The target was an anaerobic regulatory protein of the CRP/FNR family of transcriptional regulators from Pseudomonadota; the sequence used may represent only one domain of it.

Target sequence: MVVTSCFAERLAKHVPLSDAEKAALARLEENPRKMKRGGMIQRVNDTVTELFVLREGRVMSFVILPDGSRQILRVYFPGDFIGSASTIYSKAPESLVALTDVVVCPFDKHALRRLLEEYPRVAALLFLLSNAERVAMTDRLASLGRTSAKARVASFLLDMFDRLRVTDDSVSDSFDLKLTQEEIGDSIGLTSVHVNRMIRQMEQEGLISRSNGRITLHQMGRLEEIGHYTNRHKDMDLDWLPVG

The site spanned a group of strands and loops and an adjoining helical region. The binder was a 125-residue nanobody (VHH), numbered here sequentially rather than by an antibody scheme, as is the target.

Starting design: DVQLVESGGGLVQPGGSLRLSCAASGRTFNTYAIGWFRQAPGKAREFVVAIYSSGFAVDAVSLEGRFTISRDNAKNTVYLQINSLRPEDTAVYYCASLHDTDDDSDDGGPRTVYWGQGTLVTVSS

Backbone model:
Amino acid sequence: MVVTSCFAERLAKHVPLSDAEKAALARLEENPRKMKRGGMIQRVNDTVTELFVLREGRVMSFVILPDGSRQILRVYFPGDFIGSASTIYSKAPESLVALTDVVVCPFDKHALRRLLEEYPRVAALLFLLSNAERVAMTDRLASLGRTSAKARVASFLLDMFDRLRVTDDSVSDSFDLKLTQEEIGDSIGLTSVHVNRMIRQMEQEGLISRSNGRITLHQMGRLEEIGHYTNRHKDMDLDWLPVG
Amino acid sequence: DVQLVESGGGLVQPGGSLRLSCAASGRTFNTYAIGWFRQAPGKAREFVVAIYSSGFAVDAVSLEGRFTISRDNAKNTVYLQINSLRPEDTAVYYCASLHDTDDDSDDGGPRTVYWGQGTLVTVSS
């Protein structure tokens, strides 16, 4: 029976993987852990003992500022490697919480070490995936620093859409938002009221619609222009990598 | 415009439990989060736990899940359940309500915080 791995499926979108490589990645996902929405997966400054593959649901990373305000740093989707930045630290640099009911697959740094030693091409792919994440974060910095509230909301929705599509072929022009306007605001530096105003404005302009907790993107090209958004998944050039 | 009244503090032995209450009154619109801070003698006030308008609760890292916040919307009251109390939990516990700025929301500036009077929790054998 073919072993299924959400992480291998995500990586395979970029390069072909051998059956051995797929099986090795699947071993990271052998011990799934179910958690309810709101369950704390990792707290900032905890000793790092586990890393995760997200199999189902959504996880968010965040920090709490001294006044109690929350900055959401990243939302994670099925197929994501969670805690990659924690690999080089003994203390967690950020908190992780289940945004929905989730299935996470914990593994330790020893399991990661063995994977990297046995499969150098997988190690190279993980390095390149980290570079893609860095670019996504610098795009977010530019958005927060120099674009309007409307642009921030547009680019946030496009990013969610594109990331959900990576492993879910059923996502064609709509997706389940599964975030409150407050959570969107905490991601992009806006109040929930301001987020709502921007969404209503984009609805009135025919750019998006909302129904039953889903958002439909109607004018993708216009949203991309408004958001100053680049789909980084389309721009990857990995043809130079060795074939497995 | 928001009044917060804490209750439930007191002297507790290590390993014990305590439930703090915070009753909110007055205008509560634009509430972003409500929760608890604490201040030990000679130290800065620090974040303990909050519940956000989305319904998520988040606690501080050093609390190891021993602190649970809950909300009773009918009574406009939040509760802090503190379990497995340790001497280092000794502090004045303040209820706090964080409010978004008014309609000039483009800058995302600092939130207005309303504080309660505080309730003392002492953990001593």
């Amino acid at each position: 029976m073919v072993v299924t791995s959400c992480f291998a499926e995500r990586l395979a979108k970029h390069v072909p993987l051998s059956d051995a490589e797929k099986a090795a990645l699947a071993r990271l996902e052998e011990n799934p852990r179910k958690m309810k929405r709101g369950g704390m997966i990792q707290r900032v400054n905890d000793t790092v003992t586990e890393l995760f593959v997200l199999r189902e649901g959504r996880v968010m990373s965040f920090v709490i500022l001294p006044d109690g305000s929350r900055q959401i740093l990243r939302v994670y989707f099925p197929g994501d490697f969670i805690g990659s930045a924690s690999t080089i630290y003994s203390k967690a640099p950020e908190s992780l919480v289940a945004l929905t009911d989730v299935v996470v697959c914990p593994f330790d740094k020893h399991a990661l070490r063995r994977l990297l030693e046995e499969y150098p091409r997988v190690a190279a792919l993980l390095f390149l995936l980290s570079n893609a994440e860095r670019v996504a974060m610098t795009d977010r910095l530019a958005s927060l620093g120099r674009t309007s509230a409307k642009a921030r909301v547009a680019s946030f929705l496009l990013d969610m859409f594109d990331r959900l599509r990576v492993t879910d072929d059923s996502v064609s022009d709509s997706f389940d938002l599964k975030l409150t306007q407050e959570e969107i605001g905490d991601s992009i530096g806006l109040t929930s009221v301001h987020v709502n105003r921007m969404i209503r404005q984009m609805e009135q302009e025919g750019l998006i619609s909302r129904s039953n907790g889903r958002i439909t993107l109607h004018q993708m090209g216009r949203l991309e222009e408004i958001g100053h958004y680049t789909n980084r998944h389309k721009d990857m050039d990995l043809d130079w990598l060795p074939v497995g | 415009d928001v009044q917060l009244v804490e209750s439930g503090g007191g002297l507790v032995q290590p390993g014990g439990s305590l439930r703090l209450s915070c009753a909110a009154s007055g205008r509560t619109f634009n509430t972003y989060a409500i929760g608890w801070f604490r201040q030990a003698p000679g130290k800065a006030r620090e974040f303990v736990v909050a519940i956000y308008s989305s319904g998520f609760a988040v606690d501080a890292v050093s609390l190891e899940g021993r602190f649970t916040i809950s909300r009773d919307n009918a009574k406009n009251t939040v509760y802090l359940q503190i379990n497995s109390l340790r001497p280092e939990d000794t502090a004045v516990y303040y209820c706090a309500s964080l409010h978004d700025t008014d309609d000039d929301s483009d800058d995302g500036g600092p939130r207005t915080v309303y504080w309660g009077q505080g309730t003392l929790v002492t953990v001593s054998s």

In the starting complex, the nanobody's CDR2 and framework lay against the target's strands and loops, including a nonpolar patch of Met60, Phe62, Ile64, Val97 and Leu99. All three CDRs reached toward the stretch from target Thr180 to Thr191, which carries the acidic helix residues Glu182 and Asp186. All structures and mutational effects described here came from computation, not from experiment. Each variant was made from and compared with the reference, the best design up to that point, initially the starting design. Mutations always refer to the binder.

The combination of p.Tyr52Trp in CDR2 and p.Leu98Ser in CDR3 was predicted to diminish binding greatly. In the reference, Tyr52 hydrogen-bonded to the backbone of target Gly68 and rested against target Arg70, while Leu98 also lay against Gly68. The variant could not be placed reliably on the target. Tryptophan lacks the tyrosine hydroxyl and serine offers little nonpolar surface, so either mutation may have loosened the hold on Gly68.

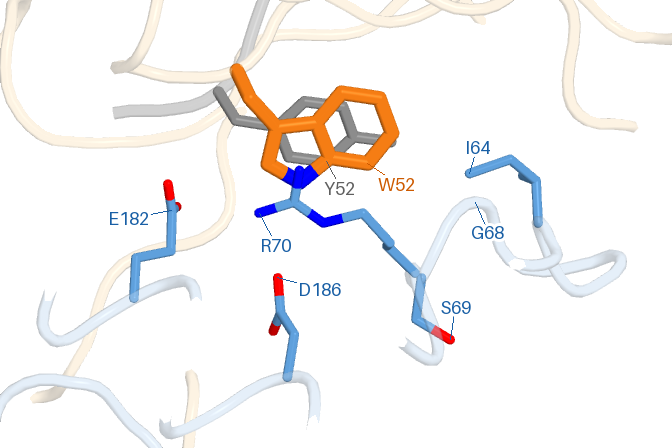
Close-up of p.Tyr52Trp near target Gly68, Ser69 and Arg70, with the old side chain in gray, the new one in orange and target residues in blue. These views use one predicted model apiece and draw its polar contacts as dashes; the text goes by what most predictions agree on, which may be fewer bonds.

In CDR3, p.Asp100Tyr was computed to be strongly unfavorable. Asp100 had sat against target Thr191, and no dependable binding mode emerged with tyrosine. The aromatic ring may have been too large for the space beside this target loop.

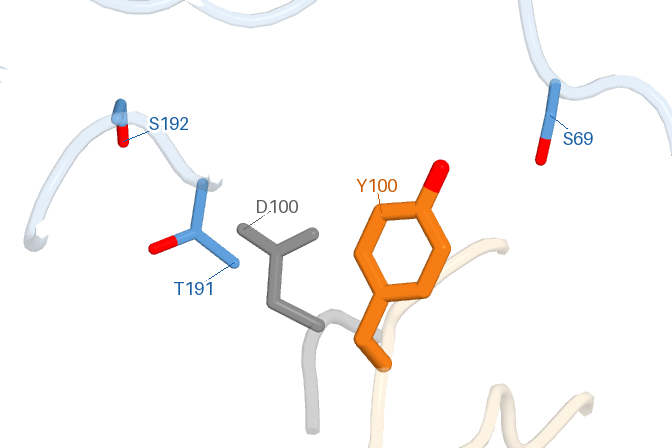
The p.Asp100Tyr variant laid onto the reference pose, beside target Ser69, Thr191 and Ser192.

Another CDR3 mutation, p.Arg111Ser, was predicted to diminish binding sharply. Arg111 had formed a salt bridge with target Asp186 and a hydrogen bond with target Ser69, linking the helical and strand portions of the site. The variant's placement was uncertain, but a short, neutral serine could presumably neither span that distance nor complement the aspartate's charge.

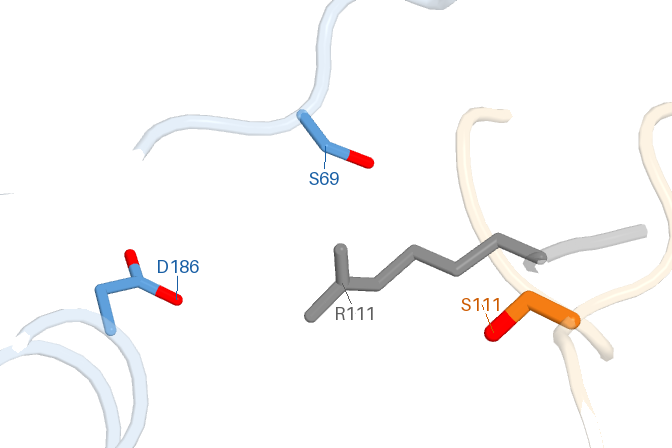
The p.Arg111Ser variant superimposed on the reference pose, with target Ser69 and Asp186.

Pairing p.Tyr32Phe in CDR1 with p.Ser105Arg in CDR3 was computed to be highly unfavorable, and the complex could not be modelled with confidence. Tyr32 had nestled against target Ser69, Glu182 and Asp186, hydrogen-bonding to Asp186 and to the backbone of target Arg70. Ser105 had only grazed target His194. Removing the tyrosine hydroxyl was a plausible cause, although the long, charged arginine could also have contributed.

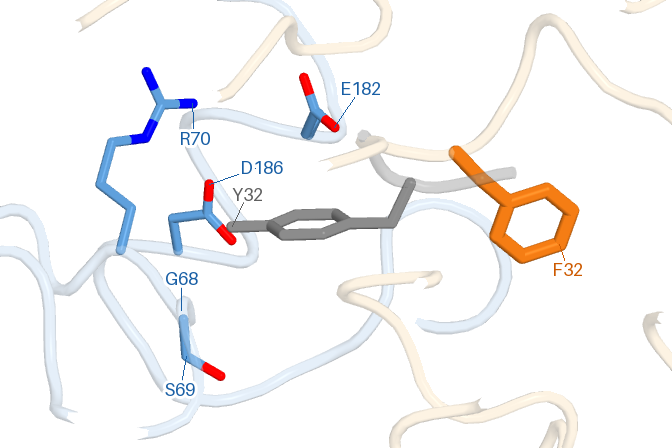
Close-up of p.Tyr32Phe among target Ser69, Arg70, Glu182 and Asp186.

The CDR2 mutations p.Tyr52Met and p.Asp59Met were together predicted to diminish binding severely. Methionine could replace neither the hydrogen bond from Tyr52 to the target Gly68 backbone nor the salt bridge between Asp59 and target Arg43. No reliable complex was obtained, and the two effects could not be separated.

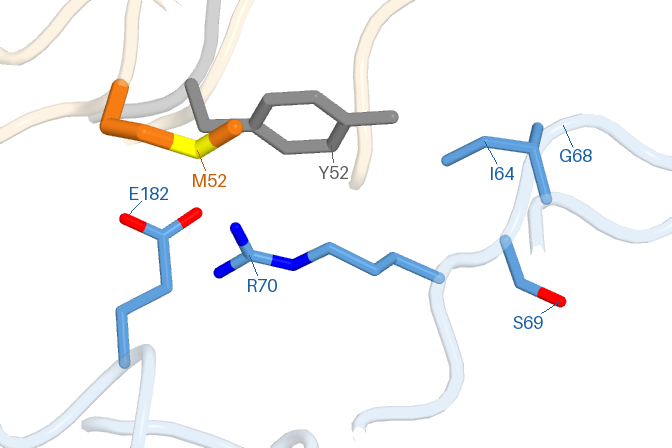
Close-up of p.Tyr52Met with target Ile64, Gly68 and Arg70.

On its own, p.Asp59Trp was computed to be unfavorable. It replaced the acidic partner of target Arg43 with a large neutral ring and left the binder's position uncertain. Tryptophan can stack against arginine, but here it apparently did not make up for the salt bridge.

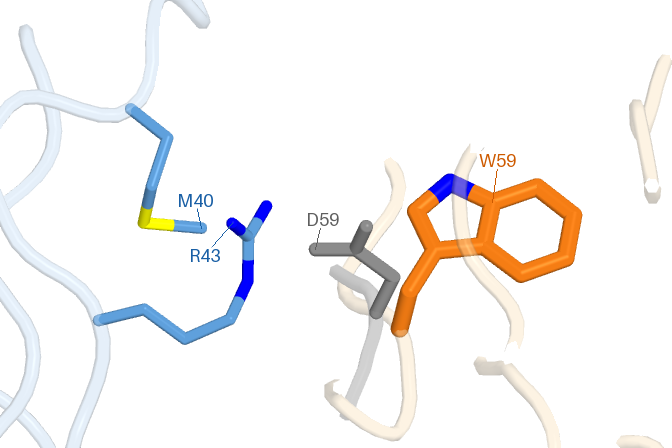
Close-up of p.Asp59Trp beside target Met40 and Arg43.

At the same position, p.Asp59Thr was predicted to diminish binding markedly, again without a trustworthy model of the complex. Because a small polar residue was no remedy, the loss of negative charge opposite target Arg43 was a likelier common explanation than bulk.

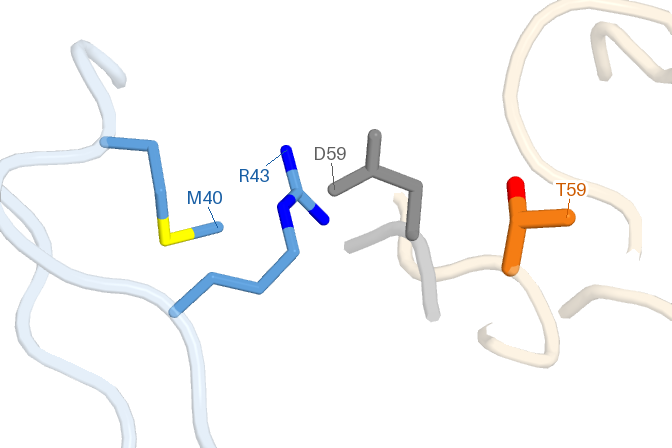
Close-up of p.Asp59Thr beside target Met40 and Arg43.

The CDR2 mutation p.Phe56Ile was predicted to boost binding, and this variant became the reference. Phe56 had contacted target Arg37, Gly38, Met60, Val97, Ala98 and Leu99, whereas isoleucine retained only Arg37, Gly38 and Leu99. Elsewhere, the backbone of binder Asp106 gained a hydrogen bond to target Arg152. The reduced local contact did not itself explain the gain; a more compact nonpolar side chain may have let the nanobody settle better as a whole.

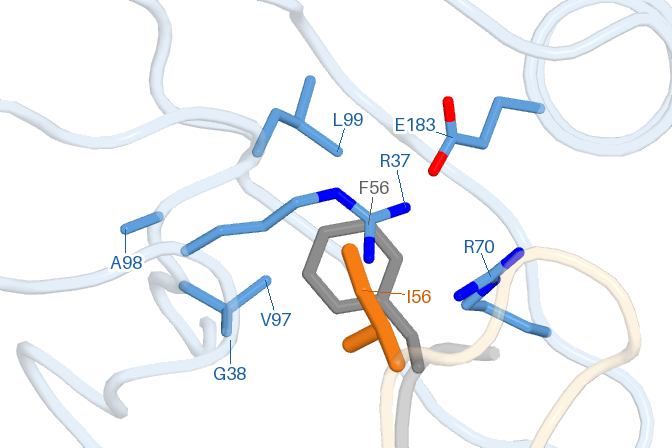
Close-up of p.Phe56Ile near target Arg37, Gly38, Val97, Ala98 and Leu99.

In CDR3, p.Ser105Gln was computed to be strongly unfavorable. In the new reference, the backbone of Ser105 hydrogen-bonded to target His194, which glutamine only brushed. Binder Tyr32 also lost its packing against target Ser69 and Glu182 and its hydrogen bond to the Arg70 backbone. This suggested that a longer side chain at the periphery could disturb the center of the interface.

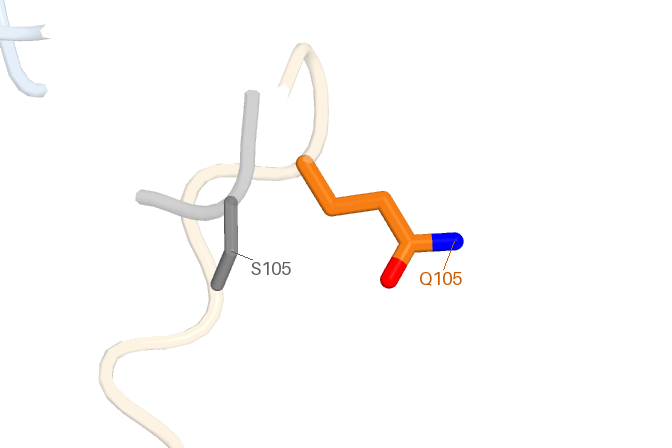
Close-up of p.Ser105Gln, with no target residue near enough to be drawn.

The CDR2 mutation p.Ser53Asp was predicted to leave binding essentially unchanged and was not retained. Ser53 had hydrogen-bonded to target Glu182 through both backbone and side chain. Aspartate kept the backbone bond and lay against Glu182 despite their like charges, while the bond from binder Asp106 to target Arg152 disappeared. The serine hydroxyl thus appeared dispensable.

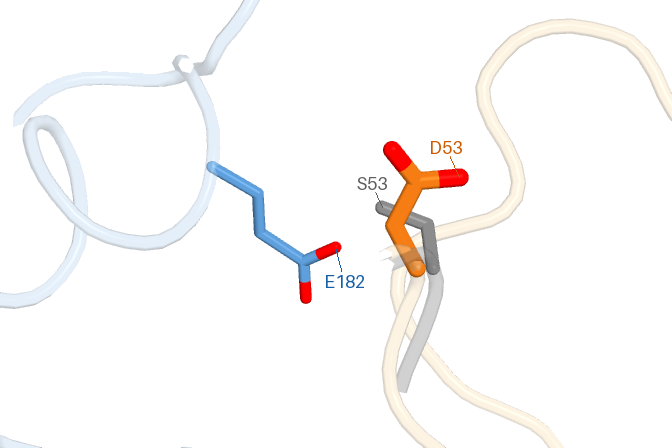
Close-up of p.Ser53Asp next to target Glu182.

A variant combining the reversion p.Ile56Phe with p.Ser105Lys and p.Asp107Gln in CDR3 was predicted to diminish binding. Phenylalanine regained contact with target Met60 and Val97, lysine lost the backbone hydrogen bond to target His194, and residue 107 remained only marginally in contact with target Gly189. The result agreed with the earlier comparisons at positions 56 and 105 but could not be assigned to any one mutation.

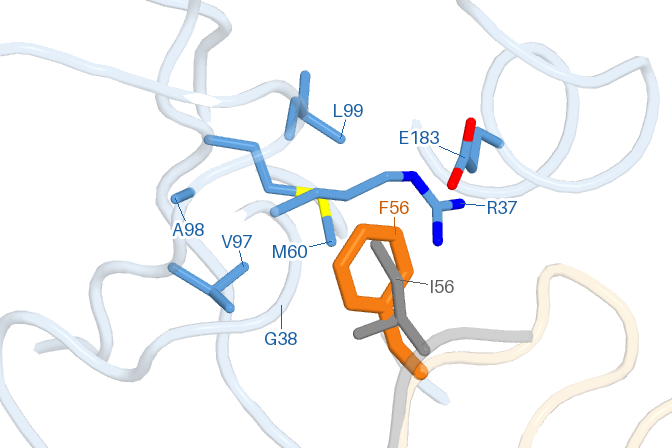
Close-up of p.Ile56Phe with target Arg37, Gly38, Met60, Val97 and Leu99.

With p.Ser53Tyr, the computed effect was neutral, and the reference stood. Like aspartate, tyrosine preserved the backbone hydrogen bond to target Glu182 and rested against that residue, while the bond between binder Asp106 and target Arg152 was lost. Tolerance of such different side chains implied that position 53 acted mainly through its backbone.

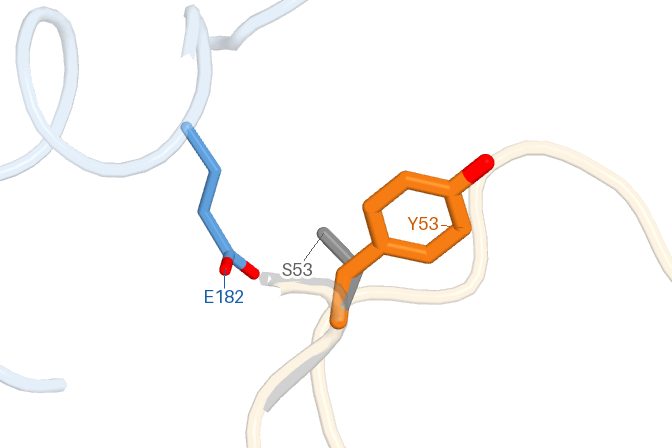
Close-up of p.Ser53Tyr next to target Glu182.

For p.Asp107Asn in CDR3, little change in binding was predicted, and the mutation was not carried forward. Aspartate had scarcely reached target Gly189, whereas asparagine hydrogen-bonded to target Arg152. A polar contact at the rim, where water competes, may have been worth little.

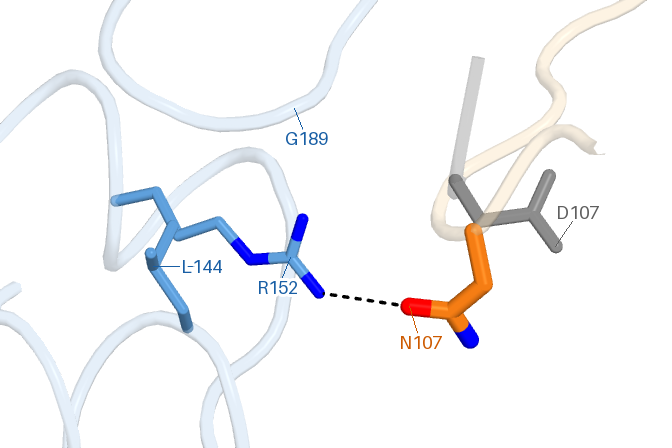
Close-up of p.Asp107Asn near target Leu144, Arg152 and Gly189.

Together, p.Ser53Gly in CDR2 and p.Pro110Ser in CDR3 were computed to be favorable, and both entered the reference. Glycine kept the backbone hydrogen bond to target Glu182. Ser110 lightly touched target Thr191, where proline had made no stable contact, and binder Gly108 gained backbone hydrogen bonds with Thr191. These gains came with the loss of binder Ser54's packing on target Thr180, its backbone bond to Glu182, and the Asp106 bond to target Arg152. Both mutations increase backbone freedom and may have let the loops adjust, but neither was tested alone.

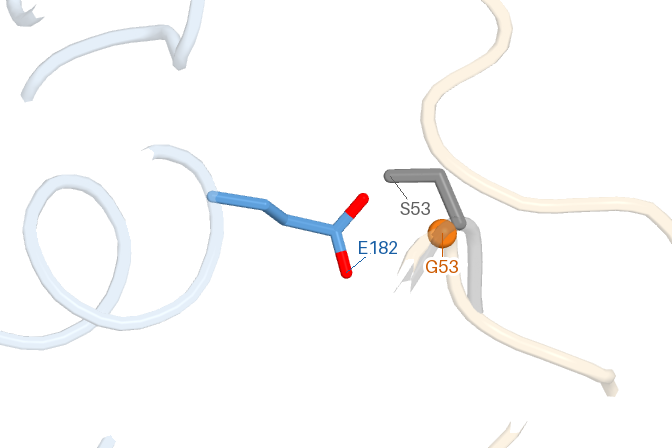
Close-up of p.Ser53Gly next to target Glu182.

The adjacent mutation p.Ser54Asp was predicted to boost binding and was carried forward. Ser54 had by then been hydrogen-bonding to target Glu183 and, through its backbone, to target Arg37. Aspartate kept the Arg37 bond, lay against Glu183 and formed a salt bridge with target Arg70. That ion pair probably outweighed both the nearby like charges of target Glu182 and Glu183 and the loss of a hydrogen bond from binder Gly108 to target Thr191.

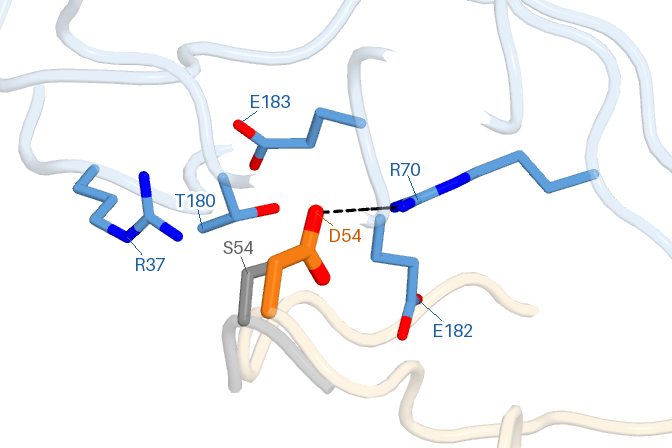
Close-up of p.Ser54Asp among target Arg37, Arg70, Glu182 and Glu183.

Introducing p.Asp59Leu in CDR2 with p.Asp100Leu and p.Asp102Phe in CDR3 was computed to be very unfavorable. Leu59 hardly touched target Arg43, and Leu100 kept the contact with target Thr191. Phe102 spread over target Val193, His194 and Arg197, but gave up the salt bridge that Asp102 had made with Arg197. Binder Leu98 lost contact with target Gly68, and backbone bonds from binder Asp103 to Arg197 and from Gly108 to Thr191 disappeared, although the Asp106 bond to target Arg152 returned. Nonpolar packing seemed a poor substitute for charge pairing, but the position 59 mutation alone might have accounted for the result.

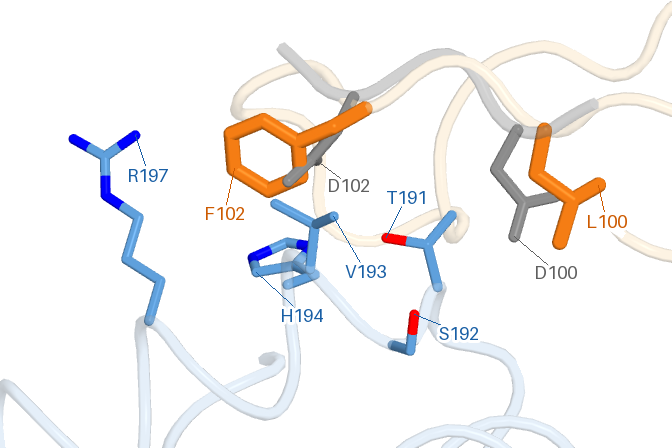
Close-up of p.Asp102Phe and p.Asp100Leu along target Thr191, Ser192, Val193, His194 and Arg197.

The combination of p.Ala33Tyr in CDR1, p.Val58Leu in CDR2 and p.Ser105Asp in CDR3 was predicted to boost binding and became the reference. Where alanine had made no stable contact, Tyr33 lay against target Asp67 and Gly68 and hydrogen-bonded to the Asp67 backbone. Leu58 stayed on target Phe62 and Ile64 and exchanged contact with Met40 for Arg70. Asp105, like the serine in the preceding reference, merely grazed target His194. Binder Asp100 gained hydrogen bonds to target Ser192 and Gly108 gained one to His194, while binder Tyr52 and Leu98 lost their packing on target Ile64 and Gly68, respectively. Tyr33 made the most evident new contacts, but its contribution was not isolated.

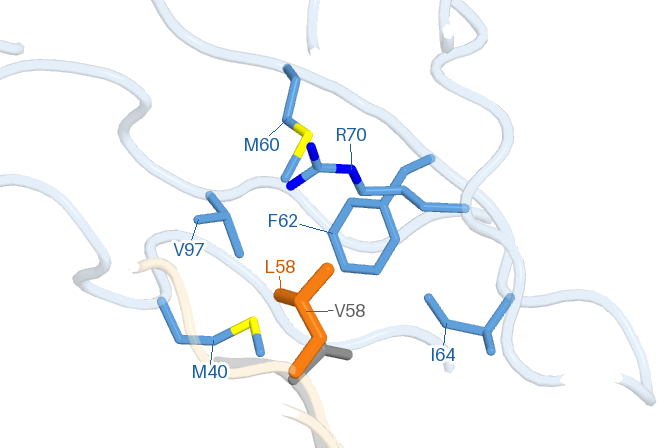
Close-up of p.Val58Leu near target Met40, Phe62, Ile64 and Arg70.

This design was the best overall. It carried p.Ala33Tyr, p.Ser53Gly, p.Ser54Asp, p.Phe56Ile, p.Val58Leu, p.Ser105Asp and p.Pro110Ser, had a confidently modelled interface, and was predicted to bind far better than the starting design.

Final design: DVQLVESGGGLVQPGGSLRLSCAASGRTFNTYYIGWFRQAPGKAREFVVAIYGDGIALDAVSLEGRFTISRDNAKNTVYLQINSLRPEDTAVYYCASLHDTDDDDDDGGSRTVYWGQGTLVTVSS

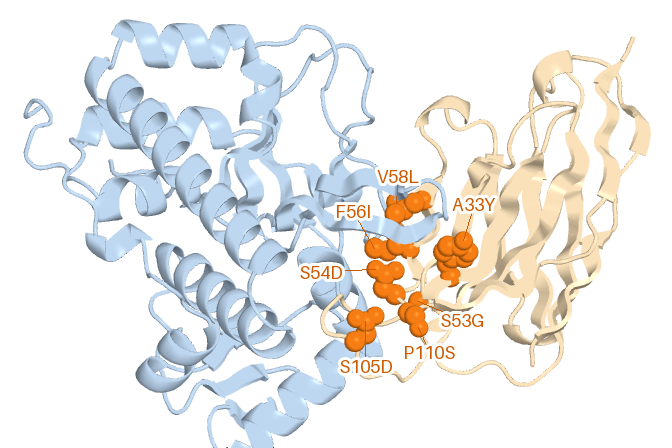
The whole final complex, with the target in pale blue, the binder in pale orange and side chains that differ from the start as orange spheres.

Overall, the predictions favored a binder that matched the target's charges: Asp59 opposite target Arg43, Asp54 opposite target Arg70 and Arg111 opposite target Asp186, each supported by single mutations. Asp102 paired similarly with target Arg197, on weaker evidence. Tyrosines at binder positions 32, 33 and 52 hydrogen-bonded to the target backbone between Asp67 and Arg70, although these positions were changed only in combinations. The nonpolar patch accommodated aliphatic side chains, with isoleucine preferred to phenylalanine at position 56 and leucine at position 58 in the best design, alongside the untested framework residues Phe37 and Phe47.

Near target Thr191 to His194, the predictions favored keeping the small Asp100 and a CDR3 backbone able to form hydrogen bonds, while position 53 tolerated varied side chains that preserved its backbone bond to target Glu182. They argued against neutralizing the salt bridges, removing the tyrosine hydroxyls, or placing an aromatic ring at position 100 or a long side chain at position 105.